# Fitting a minibinder to the charged face of a histidine kinase

The surface this binder covers is mostly helical and crowded with charge, with aspartates and glutamates lying beside lysines and arginines. It belongs to a histidine kinase from Pseudomonadota, and the sequence used may be just one domain of that protein.

Target: MSTRMTFLRIVLSLLLGASPLSGALFSAPFVGGAAQAQAPKLGNLASFRTIVADSKALLDKNDLPGAKARLKDLETAWDEAEAGLKPRAAADWHTLDKAIDRALTAVRATSPDLGACRSAVDDVVITIDRVAGKP

Starting binder, 78 residues: PSLPELIYRIEDLMKDIRVEAEGVRAGDPESRPTLQRYLRVLRRLLIRMAAVMGDNEDAQDKFIAWGAFLFAHEREFM

Predicted complex (target, then binder):
Amino acid sequence: MSTRMTFLRIVLSLLLGASPLSGALFSAPFVGGAAQAQAPKLGNLASFRTIVADSKALLDKNDLPGAKARLKDLETAWDEAEAGLKPRAAADWHTLDKAIDRALTAVRATSPDLGACRSAVDDVVITIDRVAGKP
Amino acid sequence: PSLPELIYRIEDLMKDIRVEAEGVRAGDPESRPTLQRYLRVLRRLLIRMAAVMGDNEDAQDKFIAWGAFLFAHEREFM
């Protein structure tokens, strides 16, 4: 076997060697919306806003484990949408991306502060509303 | 996604990974969680690339190089 085939097998084995136990195969229905050629806006962010609003409601009930789980859904959906969003407005994408990371970091802290979690989630909503395009 | 679309997306992600890796080395506290998330995205994209690259030798060479990059960065930053 060629050297290329040897390295392909090594890389493939290392990628697949981690056991992906996550059963969340999210078949989110895609909505084939044409990108709006407008001032640098990311587009329709309603689905993300809904997830963030759900997370806020859970934090308002002091349900930090529930909020943490819901923000994991946001992370998954956001990372999956990158190819469709980032080319539209890369600077705004990075701004919202960092706001999302701050919220994820807050809920994933060793001893999460509920006030800090609420503030970070509120900042995500504010950022979404600033960078979203019209539906 | 098509093979050209995956390659474009991985090349773009690599730029962001390099920025965040520089941030970690410079002591920016926000860079490490962002970098770790980007490395998880890179892993997913490489798995998808493996499924569609077939016998394309240029794609295979990119896949090998990017796989080695991923594993080195996972070892350093995760």
């Amino acid at each position: 076997m060629s050297t290329r085939m040897t390295f392909l097998r090594i890389v493939l084995s290392l990628l697949l060697g981690a056991s992906p136990l996550s059963g969340a195969l999210f078949s989110a229905p895609f909505v084939g919306g044409a990108a709006q050629a407008q001032a640098p806006k990311l587009g329709n962010l309603a689905s993300f806003r809904t997830i963030v609003a759900d997370s806020k409601a859970l934090l308002d009930k002091n349900d930090l484990p529930g909020a943490k789980a819901r923000l994991k859904d946001l992370e998954t959906a956001w990372d999956e949408a990158e190819a469709g969003l980032k080319p539209r407005a890369a600077a705004d994408w990075h701004t919202l991306d960092k706001a999302i990371d701050r919220a994820l970091t807050a809920v994933r802290a060793t001893s999460p502060d509920l006030g800090a979690c609420r503030s970070a989630v509120d900042d995500v909503v504010i950022t979404i509303d600033r960078v979203a395009g019209k539906p | 996604p098509s093979l050209p679309e995956l390659i474009y997306r991985i090349e773009d992600l690599m730029k962001d990974i390099r920025v965040e890796a520089e941030g970690v080395r410079a002591g920016d506290p926000e860079s490490r969680p962002t970098l770790q998330r980007y490395l998880r995205v890179l892993r997913r994209l490489l798995i998808r690339m493996a499924a569609v690259m077939g016998d394309n030798e240029d794609a295979q060479d990119k896949f090998i190089a990017w796989g080695a990059f991923l594993f080195a960065h996972e070892r350093e930053f995760m």

At the start, binder helices 1 and 2 cover the charged face, between target residues Glu75 and Arg108, while helix 3 lies against the target's leucine-rich N-terminal stretch. Each mutant is built on the running best and compared with it. Every structure and outcome here comes from a model's judgment of the interface, with nothing measured in the lab.

## Helix 2 and the charged face

What does E30I do on helix 2?

Prediction: the mutant ranks worse than the starting design. The binder's Glu30 forms a salt bridge with target Arg102. Isoleucine rests against target Asp101, Arg102 and Thr105 but cannot pair with a charge, and in this pose the added packing apparently does not repay the lost bridge.

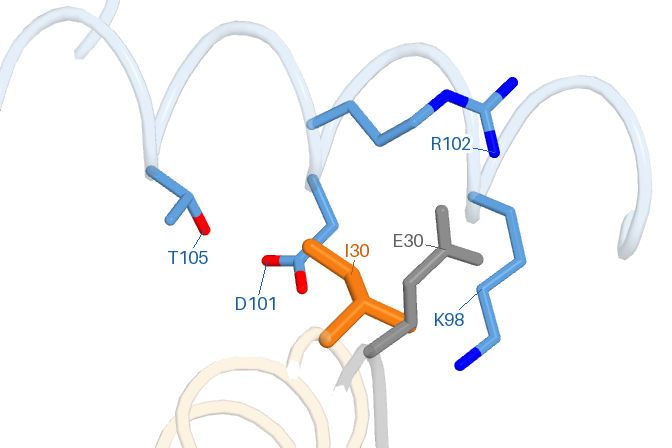
E30I near target Lys98, Asp101, Arg102 and Thr105, with the old side chain gray, the new one orange and the target's residues blue. The close-ups each come from a single predicted structure, whose polar contacts are dashed; only those that persist from model to model count as bonds in the text.

How does R37K/L46I/D61E fare?

Prediction: it is far less likely to bind, by the model, which finds no reliable pose. In the starting design, the binder's Arg37 bridges to target Asp79, Asp97 and Asp101, Leu46 touches target Leu15, and Asp61 pairs with target Arg4. Each substitution keeps its chemical class, but lysine lacks the broad guanidinium group that lets arginine engage several carboxylates at once. That is a plausible cause, though the other substitutions may contribute.

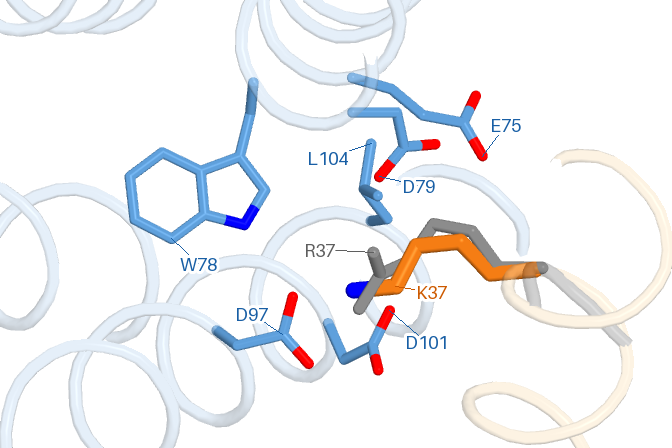
R37K laid onto the earlier pose, among target Glu75, Asp79, Asp97 and Asp101.

What about R37Y alone?

Prediction: it ranks far worse, with no dependable placement on the target. Here the loss belongs to binder position 37. Tyrosine can donate a hydrogen bond, but its neutral ring offers no countercharge to the target's clustered aspartates, which likely need one.

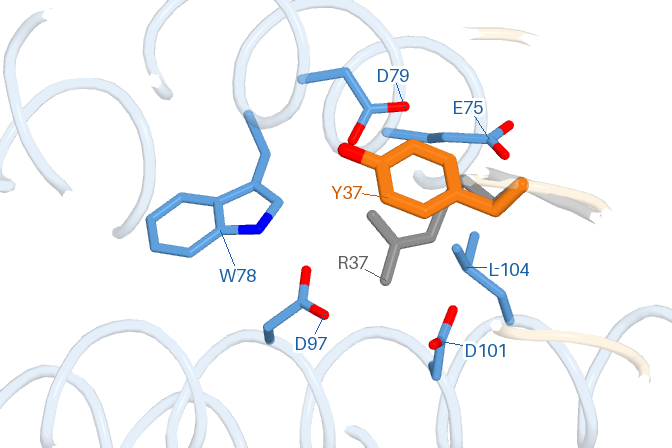
R37Y laid onto the earlier pose, near target Trp78, Asp79, Asp97 and Asp101.

Where does D16L/R37K/R40K rank?

Prediction: far worse than the running best, and the pose is uncertain. Leucine gives up the salt bridge from binder Asp16 to target Lys86, while also removing a negative charge near target Glu82. The lysines keep the charges of binder Arg37 and of Arg40, which pairs with target Glu75, but change their reach and shape. These effects cannot be separated.

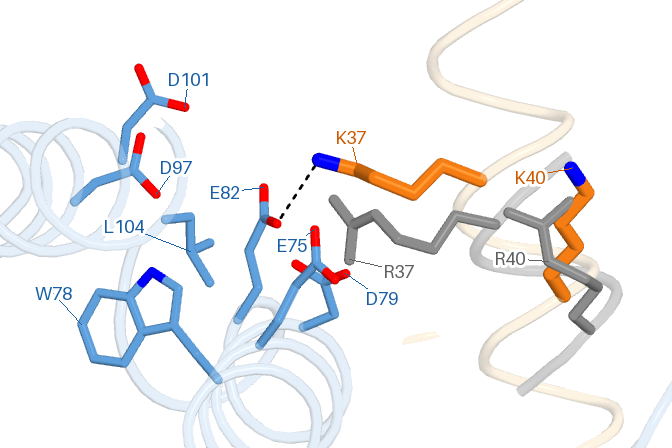
R37K and R40K with target Glu75, Asp79, Glu82, Asp97 and Asp101.

What happens with R37K/Y38V/V41A?

Prediction: the model rates binding far less likely and cannot settle on a complex. The binder's Tyr38 lies against target Trp93 and hydrogen-bonds to Asp97, and its Val41 sits on target Asp79. Smaller side chains probably thin this packing and remove the hydrogen bond, but with Arg37 also replaced, their share is unknown.

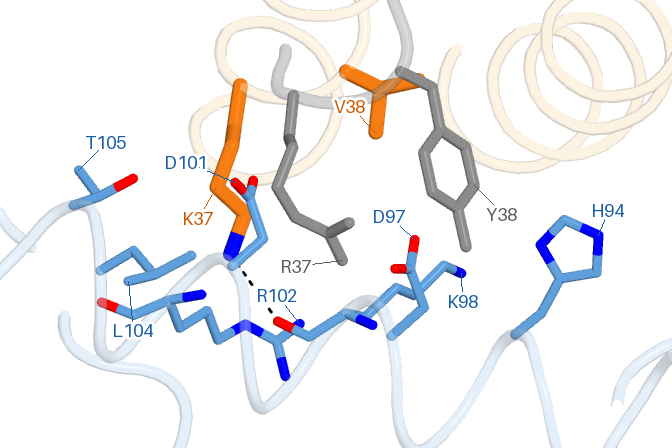
R37K and Y38V with target His94, Asp97, Lys98 and Asp101.

## Helix 3 and the N-terminal stretch

How does helix 3 take F63L/F71L/F77Y?

Prediction: the mutant ranks about the same, so the starting design remains the running best. The binder's Phe63 covers target Leu8, Val11 and Leu15, whereas leucine meets Leu8 and Leu12. At binder position 71, leucine keeps target Leu14 but lets go of Val11 and Leu15. Position 77 has no lasting contact either way. This greasy patch seems undemanding about exact fit.

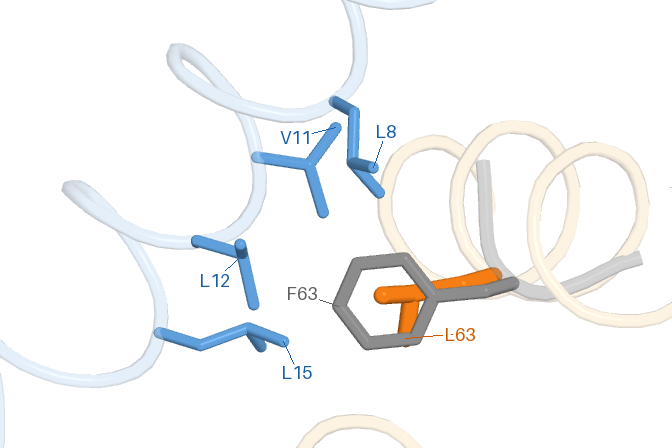
F63L beside target Leu8, Val11, Leu12 and Leu15.

And R37N/M53V/I64L?

Prediction: it ranks far worse and yields no trustworthy pose. The binder's Met53, in a loop, only grazes target Leu8, and its Ile64 lies against target Arg4, Phe7 and Leu8. Both stay hydrophobic. Short, neutral asparagine in place of Arg37 is the likelier culprit, although it is not tested alone.

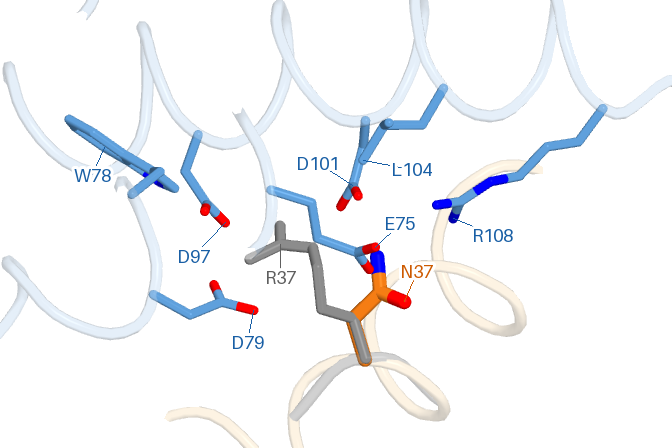
R37N laid onto the earlier pose, near target Glu75, Asp79, Asp97 and Asp101.

## The charged contacts of helices 1 and 2

What does L13K do on helix 1?

Prediction: this mutant is far more likely to bind, by the model, and becomes the running best. The binder's Leu13 has no stable target contact, while lysine forms a salt bridge with target Glu82. Binder Asp12 and Asp16 both lie near that glutamate, so a positive charge may also ease their repulsion. The gain comes even though Lys13 is close to target Lys86, and binder Arg9 loses its bridge to Glu82 and its hydrogen bond to the target's Asp79 backbone.

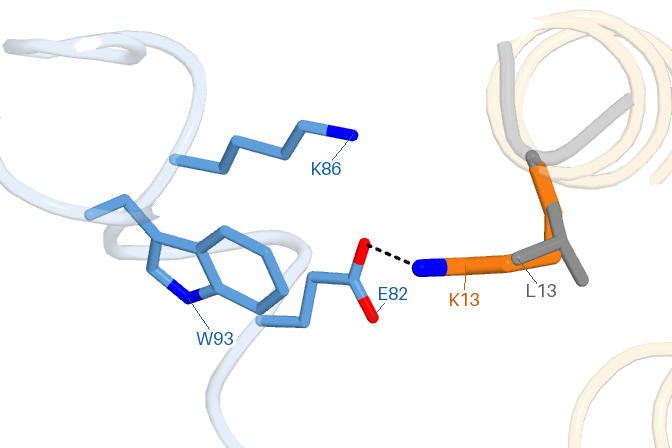
L13K with target Glu82, Lys86 and Trp93.

With Lys13 carried forward, how does R37M/Q60L/F71V do?

Prediction: it ranks far worse, and the model cannot place it with confidence. Methionine is long and flexible like arginine, but has no charge for the target's aspartates. The other substitutions alter binder Gln60, which touches target Arg4 and Leu8, and shrink binder Phe71 on the hydrophobic stretch. Position 37 is the suspect, without being isolated.

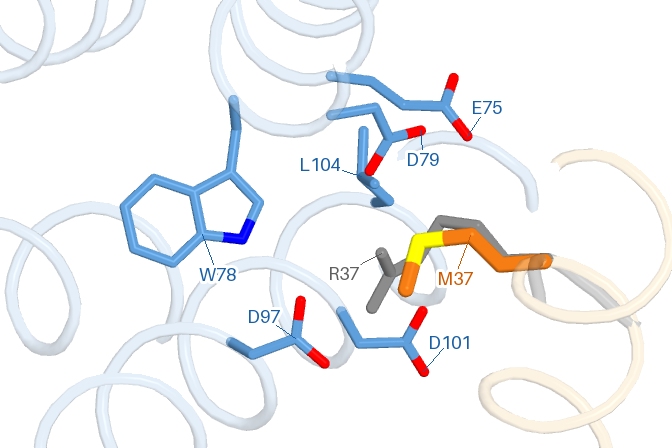
R37M laid onto the earlier pose, among target Glu75, Asp79, Asp97 and Asp101.

What comes of E30D/R37N/R43M?

Prediction: binding is far less likely, by the model. The binder's Asp30 keeps the bridge to target Arg102, but Asn37 reaches only Asp101 of the target's aspartates, through a hydrogen bond and packing. Binder Met43 still touches target Leu15, without arginine's hydrogen bonds to the Leu14 and Leu15 backbone. Binder Thr34 also loses its hydrogen bond to target Asp101. New contacts, including binder Tyr38 to target His94 and binder Arg44 to target Glu75, evidently do not compensate.

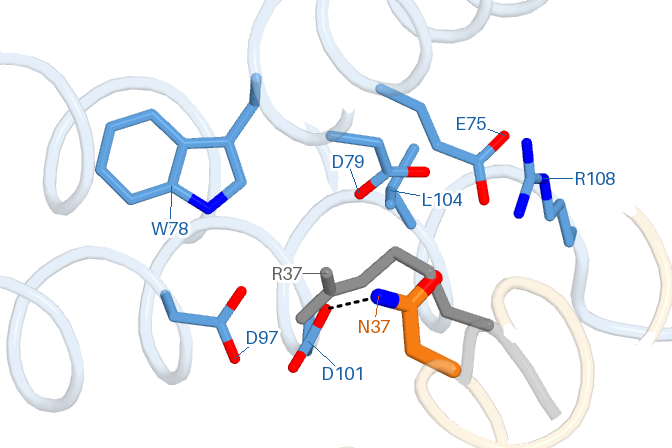
R37N with target Glu75, Asp79, Asp97 and Asp101.

How does K13L/R48E/F63L compare?

Prediction: it ranks far worse. Binder position 13 loses its bridge to target Glu82, though binder Arg9 resumes that pairing. Reversing the charge of binder Arg48 breaks its bridge to target Glu80, binder Arg44 loses target Asp79, and binder Leu63 touches only target Leu8. Undoing L13K could explain much of the drop, so the cost of R48E remains unknown.

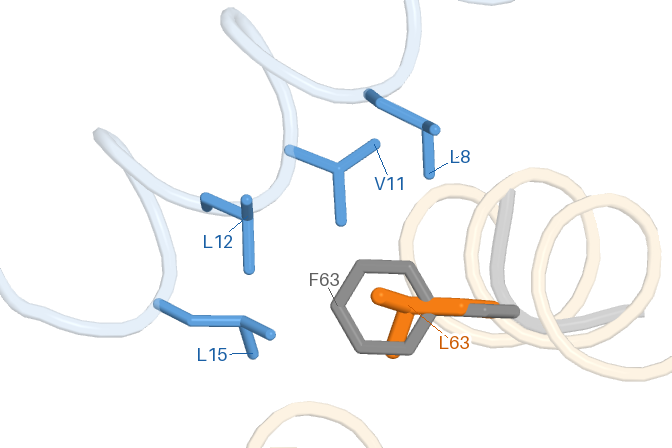
F63L beside target Leu8, Val11, Leu12 and Leu15.

## The loop and its flanking helices

What is the effect of D55N?

Prediction: the ranking is essentially unchanged, and the substitution is not kept. Neither aspartate nor asparagine at this binder loop position stays in contact with the target, which probably explains why the charge matters little.

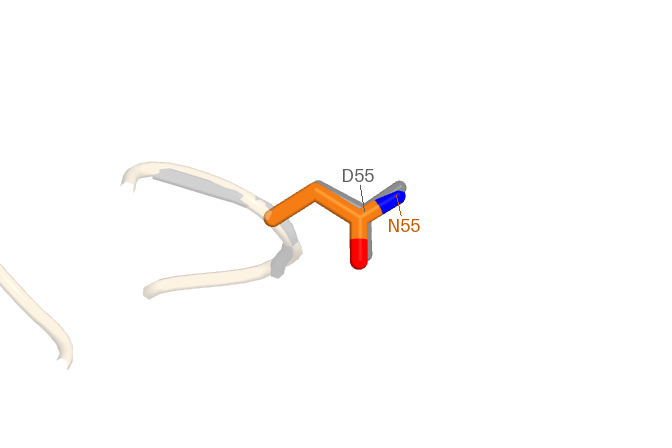
D55N, with no target residue close enough to be drawn.

Where does R37Y/V41M/E57L land?

Prediction: it ranks far worse, with no convincing pose. The substitutions put a larger side chain at binder position 41, next to target Asp79, and remove the charge that pairs binder Glu57 with target Arg4. R37Y alone causes a large loss in the starting design and may be sufficient here.

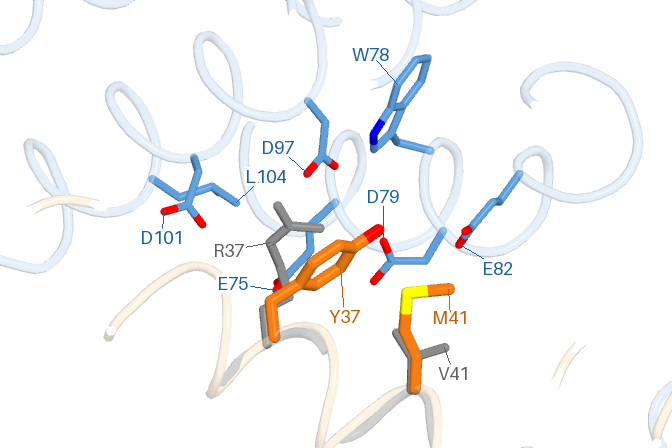
R37Y and V41M laid onto the earlier pose, near target Asp79, Glu82, Asp97 and Asp101.

What does E30I/M53I/F63Y do?

Prediction: it ranks better and takes over as the running best. The pose shifts, and the binder's Ile30 lies against target Lys98 and Arg102, giving up glutamate's salt bridge. Binder Ile53 and Tyr63 have no persistent target contact, and binder Arg43 lets go of target Leu14 and Leu15.

These mostly lost contacts do not explain the gain. Isoleucine may suit the hydrocarbon stems of Lys98 and Arg102 in the shifted pose, but E30I alone ranks worse in the starting design, so the credit stays with the combination.

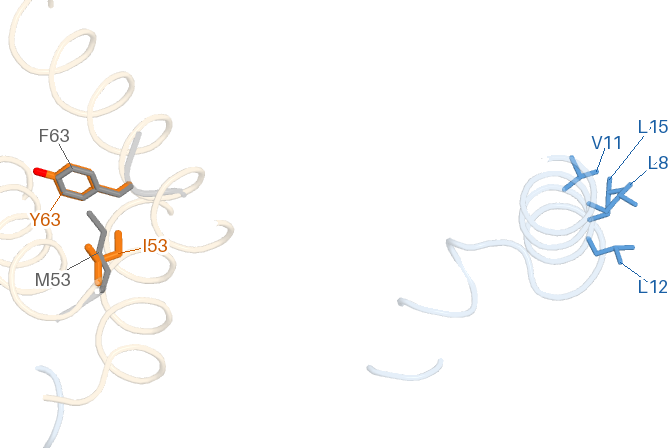
F63Y and M53I with target Leu8, Val11, Leu12 and Leu15.

## The patch from target Glu82 to Lys98

On a binder now carrying L13K/E30I/M53I/F63Y, how does Y38H fare?

Prediction: it is less likely to bind, by the model. The binder's Tyr38 touches target Asp97 and hydrogen-bonds to it. The shorter histidine rests on target Trp93 instead, and added packing between binder Arg37 and target Asp101 does not make up the difference. Tyrosine's reach and hydroxyl appear to matter.

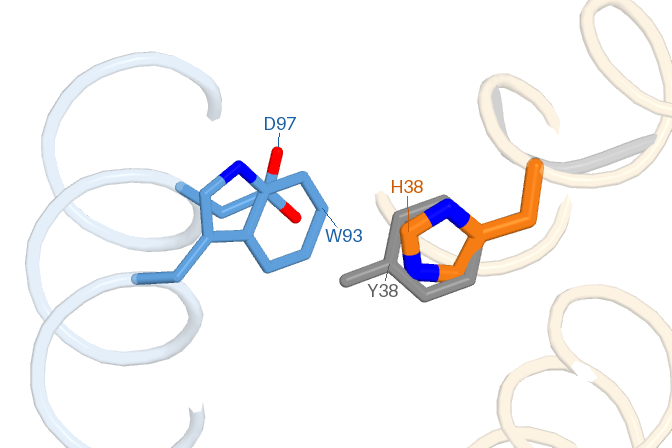
Y38H near target Trp93 and Asp97, with the old binder laid onto the new pose.

What about E20S on helix 1?

Prediction: the mutant ranks far worse. The binder's Glu20 forms a salt bridge with target Lys98, while short, neutral serine makes no lasting contact. The pose moves, and binder Ile30 and Thr34 lose Lys98 too. The glutamate may hold this lysine where helix 2 can use it.

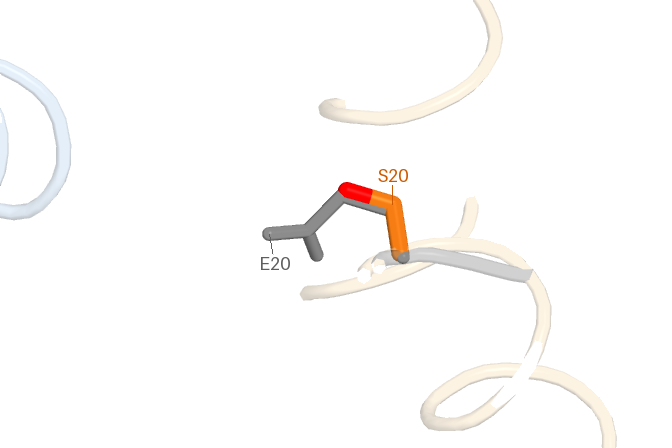
E20S, with the old binder laid onto the new pose and no target residue close enough to be drawn.

How does K13W compare?

Prediction: binding is far less likely, by the model, and no reliable pose emerges. Tryptophan cannot replace the bridge from binder Lys13 to target Glu82, and its bulk may crowd the site. Both leucine and tryptophan trail lysine here, which points to charge as the useful property.

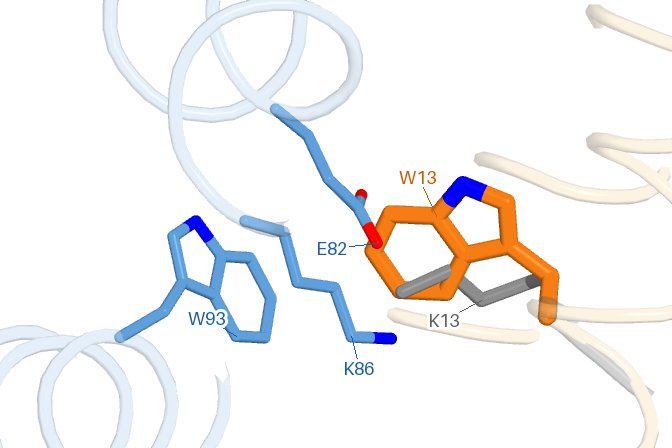
K13W laid onto the earlier pose, near target Glu82, Lys86 and Trp93.

## What this target wants from a binder

The best design overall carries L13K/E30I/M53I/F63Y. It ranks far better than the start, and the model is confident in its interface.

Final binder: PSLPELIYRIEDKMKDIRVEAEGVRAGDPISRPTLQRYLRVLRRLLIRMAAVIGDNEDAQDKYIAWGAFLFAHEREFM

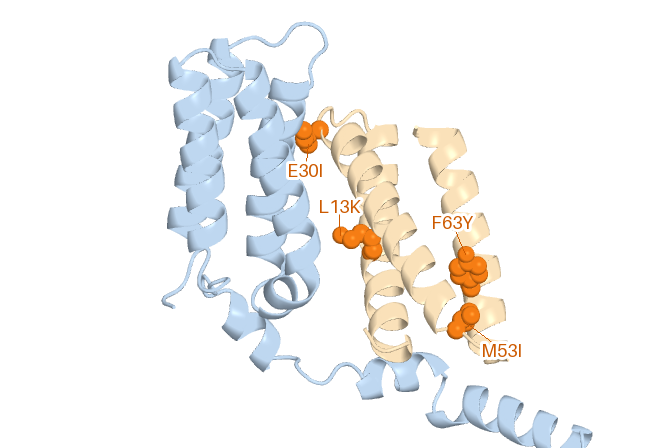
The final complex, with the target pale blue, the binder pale orange and the side chains that differ from the start shown as orange spheres.

The predictions favor matching charges along binder helices 1 and 2. Arg37 sits at the center, paired with target Asp79, Asp97 and Asp101. Every mutant replacing it ranks far worse, even with lysine, though only tyrosine is tested alone. Single substitutions also support binder Lys13 for target Glu82, Glu20 for target Lys98, and Tyr38 for a hydrogen bond to target Asp97.

Around these, binder Asp12 and Asp16 pair with target Lys86, Thr34 hydrogen-bonds to target Lys98 and Asp101, and Arg40, Arg44 and Arg48 meet target Glu75, Asp79 and Glu80, respectively. Their individual worth is untested. The preference at binder position 30 depends on the rest of the design, and the target's hydrophobic N-terminal stretch drops out of the final modelled interface.

The predictions argue against replacing the binder's Arg37, putting hydrophobic side chains at position 13, or trading Glu20 and Tyr38 for shorter residues that cannot reach their partners.